The target is the 4-vinyl reductase 4VR domain-containing protein from unclassified Theionarchaea.

Target sequence: MDSLEYFKKSYFAVDGLWFLMVEEESSFDYALEIDKKVWKVLAKIQAKAALKSGKEFFDSLKLKWDSEGYKYHFESYKVIIEKCPWWDIMKKSGREKLAGRVGGIICPIIYNEWARAYKAPYTIKFETYMCQGDRHCTLHFQKKSGR

Starting minibinder sequence: GLFTKEELEAILENEEEHYPMIIIKAGIAAALLNDPGKFDEDEEDDEEEEELFKKLYEMGKKFFKKMIKKALQ

This is the structural model for those sequences.
């Protein structure tokens, strides 16, 4: 296994390992409640690090996507995600049935926390989710009122 | 099920090659499992932020290793 593949598996799988431990000892709902907070905190940390390095908002997201192994492209004020490494891992582990629920909750939290950390004038809304049966994920960057 | 036994063993043997954010993620999980309200406050200065990063990293190393060893049982 090369080091990039090792990182991708480790980075996205760590939630799976502790999530299953918490689910077994308590409940799915509690595991998900904690997972929402984990991703929110992590997104804040990653976004603040990119901000301190001088990257502007969209460049910081490109750094995240490139580093994590996403395939994506920009269309005006939208981003189309064609390959999601997290979804790939969820499929490979047999968790497709649950991934749509988790992704629909977690992914908006990540991107809106990223925008909050940057004080960016956007709210991010998902129009489609690959983990819910769509061909791609579509992120719509909606400009906030109060220009 | 996310890794084979061989992959889990390799992860343990290559402990030093983990990117810091993988370890920090485990540390955040460990902290929240111990105190779910730990990060609810939004106001931190830069000096405390650096010390928090160090604490999360140390907690994360312990928790990550524990998770892998438990998965190998």
């Amino acid at each position: 296994m090369d080091s990039l593949e090792y990182f991708k598996k480790s980075y996205f799988a760590v939630d799976g390992l502790w999530f299953l431990m918490v689910e077994e000892e308590s409940s799915f709902d509690y595991a998900l409640e904690i997972d929402k907070k984990v991703w929110k905190v992590l997104a804040k940390i990653q976004a603040k690090a990119a901000l301190k390095s001088g990257k502007e908002f969209f460049d910081s997201l490109k750094l995240k996507w490139d580093s994590e192994g996403y395939k994506y492209h920009f269309e005006s004020y939208k981003v189309i995600i064609e390959k999601c490494p997290w979804w790939d891992i969820m499929k490979k582990s047999g968790r497709e049935k649950l991934a749509g629920r988790v992704g629909g909750i977690i992914c908006p939290i990540i991107y809106n926390e990223w925008a909050r950390a940057y004080k960016a004038p956007y709210t991010i809304k998902f129009e489609t989710y690959m983990c819910q049966g769509d061909r791609h994920c579509t992120l719509h960057f909606q400009k906030k009122s109060g220009r | 099920g996310l890794f084979t036994k061989e992959e889990l063993e390799a992860i343990l043997e290559n402990e030093e090659e983990h990117y810091p954010m993988i370890i920090i993620k485990a540390g955040i999980a460990a902290a929240l499992l111990n105190d779910p309200g730990k990060f609810d406050e939004d106001e931190e200065d830069d000096e405390e932020e650096e010390e928090l990063f160090k604490k999360l990293y140390e907690m994360g190393k312990k928790f990550f290793k524990k998770m892998i060893k438990k998965a190998l049982q």

All structures and outcomes here are computed predictions, and none has been measured in an experiment.

## Trial 1: Position 22

Does I22V impair binding to the target? No, it improves predicted binding and gives us the current lead. On the binder's second helix, valine rests against target F7, S10 and Y11, just as isoleucine does, while binder H18 leaves target Y6. A side chain one carbon smaller may fit more comfortably, though the contacts do not establish why.

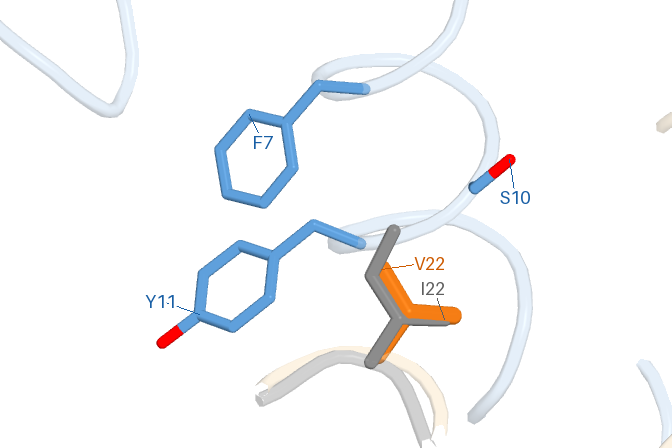
I22V beside target F7, S10 and Y11, with the old side chain gray, the new one orange and target residues blue. Each close-up shows one of several predicted models, with close polar atoms joined by dashes; the text follows the consensus of the predictions, so the two can differ.

## Trial 2: Position 33

Does L33M strengthen or weaken the complex? It weakens the modelled complex, so L33 stays. Leucine spans target V22 and I34, whereas methionine keeps only V22, suggesting that the branched shape suits this nonpolar patch better. New contacts elsewhere, including binder M21 against target L42 and I45, do not compensate.

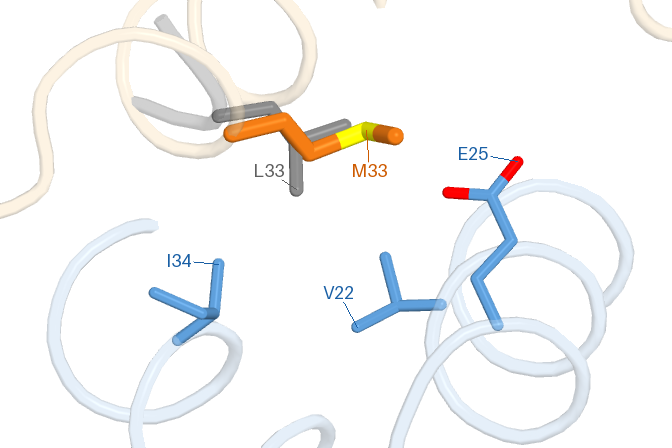
L33M with target V22, E25 and I34.

## Trial 3: Positions 2, 11 and 67

Do L2I, I11L and M67Q sacrifice binding strength? Yes, predicted strength falls sharply, and the swaps are dropped. In the current lead, L2 touches target A13, I89 and S93, I11 meets target Y6, and M67 covers target V14, L17, W18 and M21. The variant cannot be placed reliably. Polar glutamine on that greasy patch is a plausible cause, but it is not tested alone.

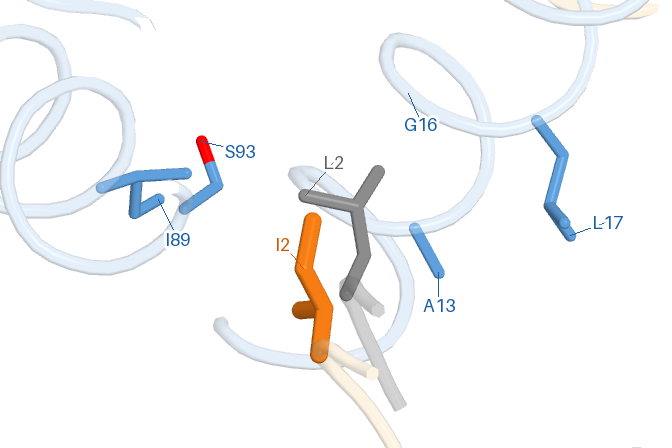
L2I with target A13, G16, L17, I89 and S93.

## Trial 4: Positions 25, 53 and 67

Do K25N, F53E and M67I impair binding? No, predicted binding improves, and all three enter the current lead. Binder K25 forms a salt bridge with target D15 and a hydrogen bond to the backbone of target Y11. The shorter asparagine instead hydrogen-bonds to target D15 and W18, still touching V14 and L42. Its amide can both donate and accept, which may suit these partners.

Binder E53 settles against target I45, which phenylalanine only grazes, and I67 keeps just target W18 from methionine's patch. No swap can be credited individually.

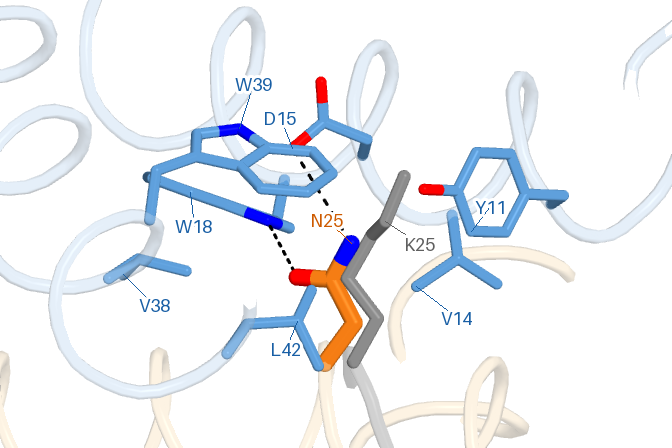
K25N among target Y11, V14, D15, W18 and L42.

## Trial 5: Positions 26, 40 and 46

Do A26F, D40N and D46R strengthen or weaken the complex? They greatly weaken it in the prediction, and none is kept. Beforehand, binder A26 skims target V14, binder D40 pairs with target K37, and binder D46 brushes target K48. No dependable arrangement emerges afterward. The bulky ring may crowd the second helix, and neutral asparagine cannot preserve the salt bridge.

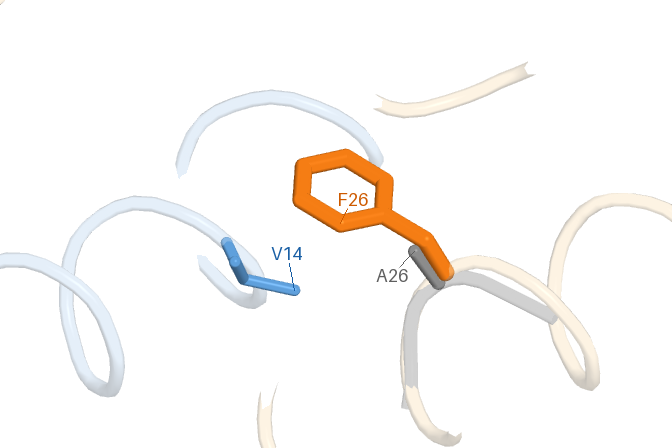
A26F next to target V14.

## Trial 6: Positions 25, 26 and 32

Do N25S, A26G and L32M cost binding strength? Yes, the predicted loss is large, and the current lead stands. With the variant's placement uncertain, we can only infer causes. Serine may be too short for asparagine's bonds to target D15 and W18, glycine may loosen the helix near target V14, and methionine may fit target K37 and V38 less well than leucine.

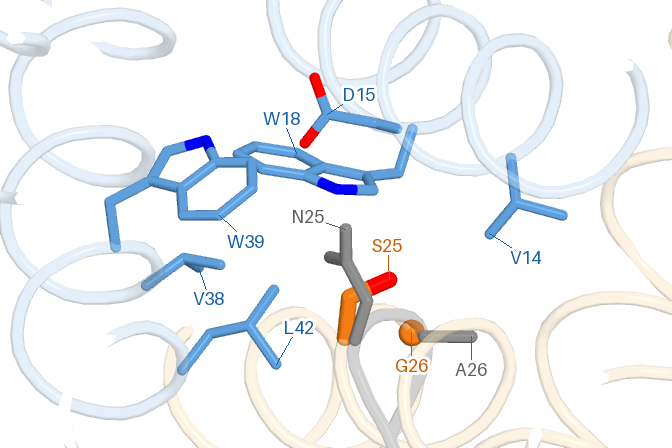
N25S and A26G with target V14, D15, W18 and L42.

## Trial 7: Position 18

Does H18K impair binding? No, predicted binding is left intact, and without a gain H18 stays. Neither side chain holds a steady contact with the target from this loop. The salt bridge between binder D40 and target K37 disappears, suggesting that it matters little.

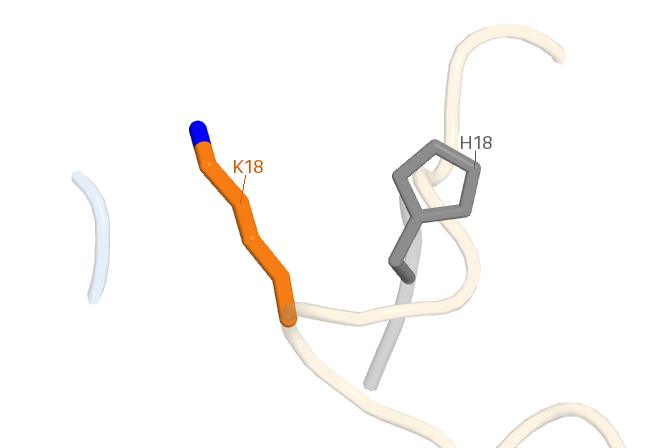
H18K, with no target residue near enough to draw.

## Trial 8: Positions 21, 32 and 62

Do M21F, L32A and K62E strengthen or weaken the complex? They are predicted to do neither and are set aside. Phenylalanine keeps methionine's contacts with target I45 and Q46 and adds L42. Alanine touches target I34 and K37 in place of leucine's K37 and V38, while position 62 stays off the interface. The swaps may each be tolerated, or their effects may cancel.

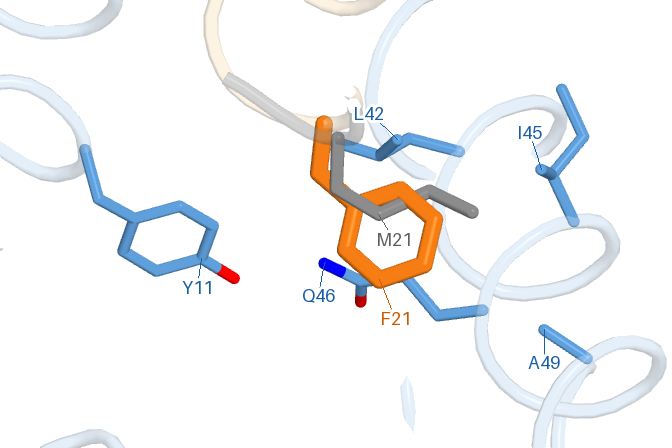
M21F with target Y11, L42, I45, Q46 and A49.

## Trial 9: Position 62

Does K62E alone sacrifice binding strength? No, predicted strength is preserved. Neither lysine nor glutamate engages the target consistently, which probably explains why reversing the charge makes so little difference. The current lead keeps K62.

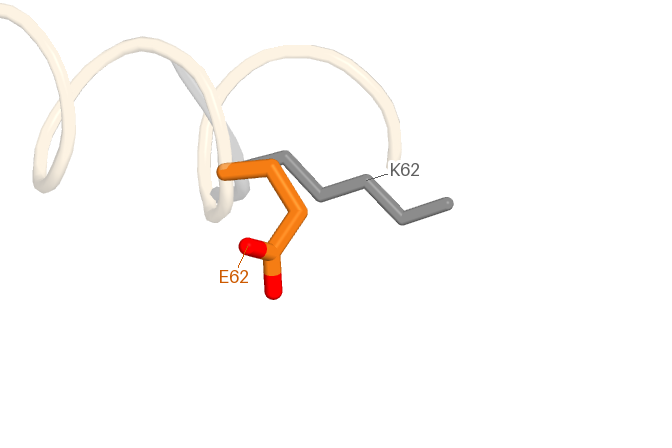
K62E, with no target residue close enough to show.

## Trial 10: Positions 3, 17 and 56

Do F3M, E17D and L56E impair binding? No, modelled binding is about the same, and the current lead is unchanged. Binder F3 lies against target F12, A13 and I89, while methionine meets K9 and A13. The other swaps remove glancing contacts with target Y6 and I45. These parts of the interface appear forgiving.

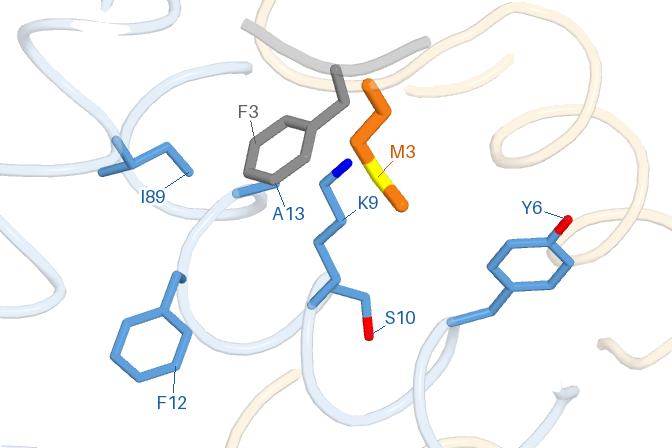
F3M with target K9, F12, A13 and I89.

## Trial 11: Position 67

Does I67L strengthen or weaken the complex? It does neither in the prediction, so I67 stays. Isoleucine touches target W18, and leucine also reaches L17 and M21, while binder D40 again loses target K37. Either nonpolar shape seems acceptable, and wider contact need not mean a better design.

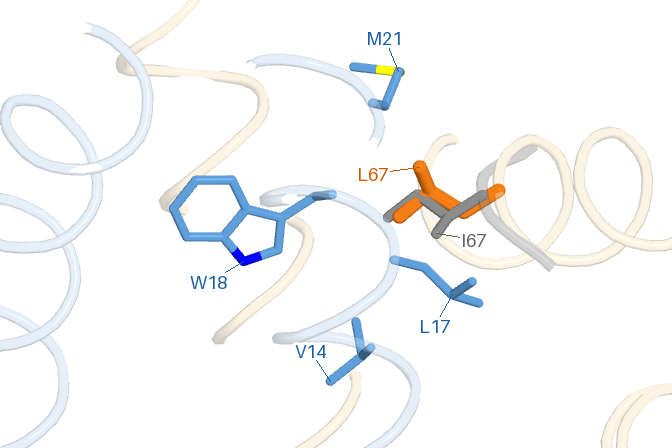
I67L with target V14, L17, W18 and M21.

## Trial 12: Positions 29, 32 and 43

Do A29I, L32W and E43K sacrifice binding strength? Yes, predicted strength drops steeply, and all are discarded. In the current lead, A29 sits against target W18, L32 rests on target K37 and V38, and E43 grazes target K44. The variant has no trustworthy docked structure. Larger side chains may push the second helix away, and the new lysine may repel target K44.

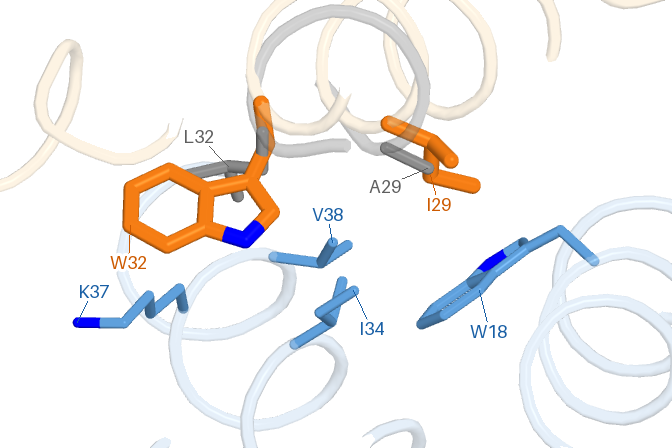
L32W and A29I with target W18, I34, K37 and V38.

## Trial 13: Positions 11, 25 and 53

Do I11Y, N25I and E53K impair binding? No, together they improve predicted binding and form the current lead. Binder I11 touches target K9 and S10 and makes a backbone hydrogen bond to Y6. Tyrosine lies against target Y6 and S10 and hydrogen-bonds to the S10 backbone.

Binder I25 gives up the bonds to target D15 and W18 but nestles among target Y11, V14 and L42. Position 53 still meets target I45, and binder K70 gains a salt bridge with target E25. The new packing may outweigh the lost bonds.

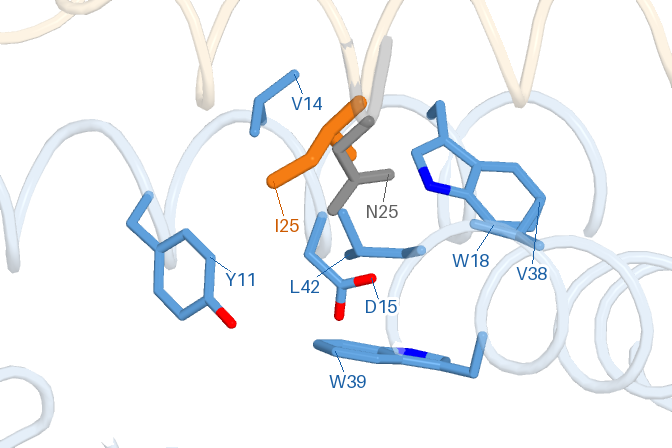
N25I among target Y11, V14, D15, W18 and L42.

## Trial 14: Positions 25, 49 and 53

Do I25N, E49M and K53E strengthen or weaken the complex? They strengthen the predicted complex and are carried forward. Asparagine restores the hydrogen bonds to target D15 and W18. Methionine trades glutamate's salt bridges with target K48 and K52 for packing against K44, and position 53 stays on target I45. Binder H18 now hydrogen-bonds to target S10.

Because two swaps are reversions, this design differs from that of trial 4 only by I11Y and E49M, so that pair is jointly favored.

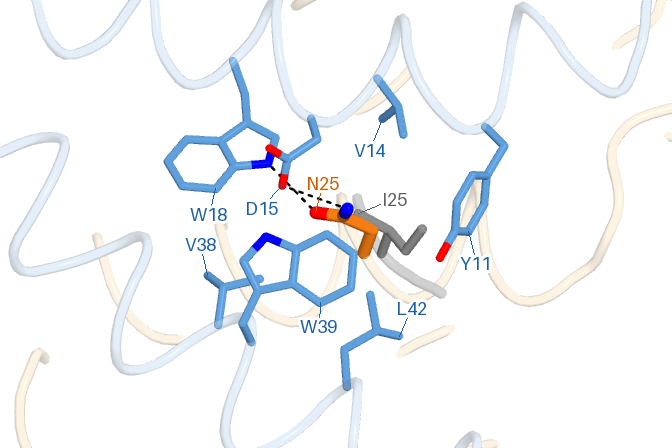
I25N among target Y11, V14, D15, W18 and L42.

## Trial 15: Positions 63, 68 and 71

Do F63L, I68L and A71F give up binding strength? Yes, predicted strength falls, and the current lead stands. Position 63 still touches target M21, and position 68 still skims target L17. Phenylalanine at 71 extends alanine's contact with target L17 to L20 and M21. However, binder H18 loses target S10 and binder M49 loses target K44, so the added bulk may shift the binder.

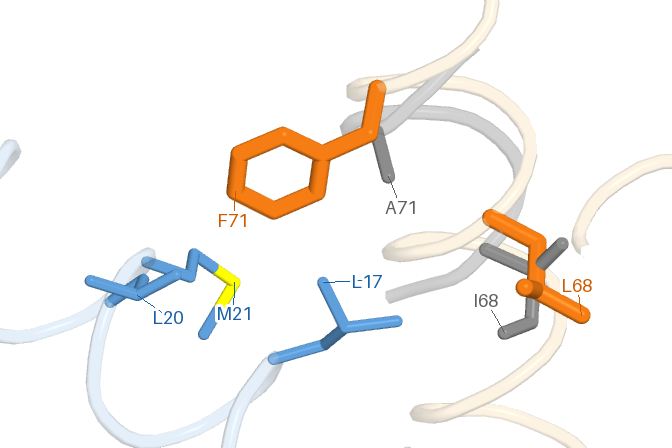
A71F and I68L with target L17, L20 and M21.

## Trial 16: Position 18

Does H18K impair binding of the current lead? Yes, predicted binding is impaired, and H18 stays. Histidine has a hydrogen bond to target S10, whereas lysine finds no steady partner. The same swap is neutral in trial 7, probably because that design has no such bond to lose.

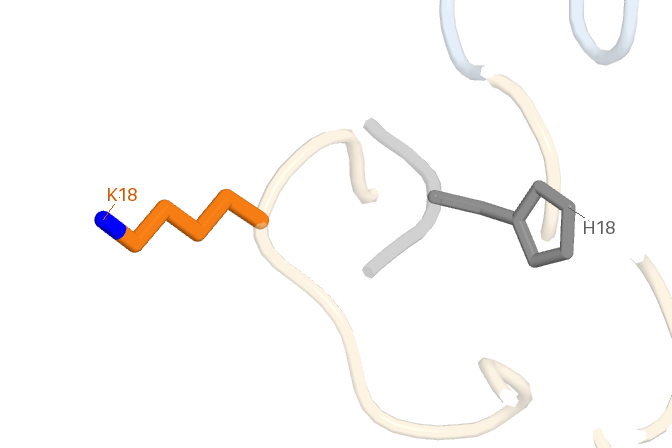
H18K, with the old binder laid onto the new pose and no target residue near enough to draw.

## Trial 17: Positions 18, 19 and 71

Do H18K, Y19F and A71F strengthen or weaken the complex? They weaken the modelled complex severely and are rejected. Lysine loses the bond to target S10 and only brushes S3. Binder F19 keeps tyrosine's contact with target F7 and adds S3, while binder F71 again spreads from target L17 to L20 and M21. Binder N25 also leaves target V14, suggesting that extra contact at the edges comes with a poorer central fit.

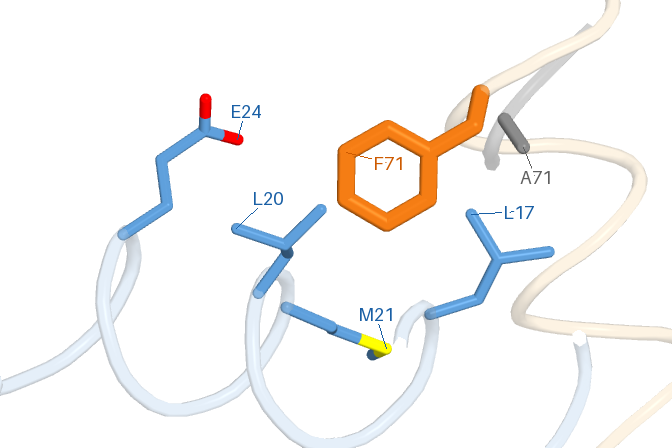
A71F with target L17, L20, M21 and E24.

## What the target wants

The best design comes from trial 14. It carries I11Y, I22V, K25N, E49M, F53E and M67I, and is predicted to bind far better than the start.

Final sequence: GLFTKEELEAYLENEEEHYPMVIINAGIAAALLNDPGKFDEDEEDDEEMEELEKKLYEMGKKFFKKIIKKALQ

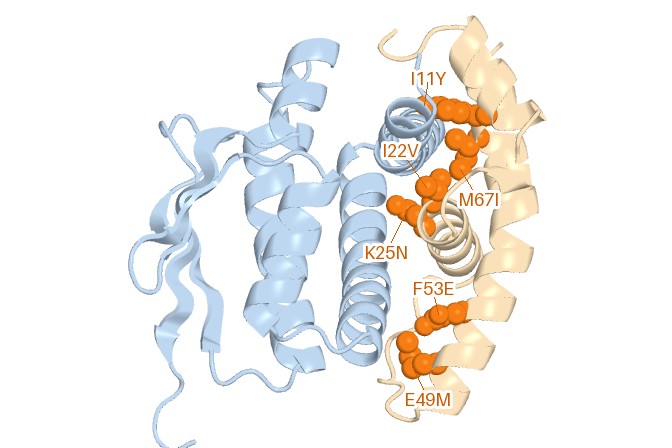
The final complex, with the target pale blue, the binder pale orange and side chains that differ from the start as orange spheres.

The predictions favor a second helix with compact side chains at its center: V22 against target S10, Y11 and V14, alanine at 26 and 29, and N25 bonding to target D15 and W18. Isoleucine at 25 also appears in an improved design, so those bonds seem useful without being essential. Nonpolar binder I28, L32 and L33 cover target V22, I34, V38, V41 and L42, with leucine preferred to methionine at 33.

Around this core, the favored design places binder Y11 and H18 where they can hydrogen-bond to target S10, and binder M49 and E53 against target K44 and I45. Position 67 suits isoleucine or leucine near target W18, while either charge is tolerated at 62.

The predictions disfavor lysine at 18 once histidine has its bond. They also disfavor combinations that put bulk at 26, 29 or 71, glycine in the second helix, or glutamine at 67, though none of these is tested alone.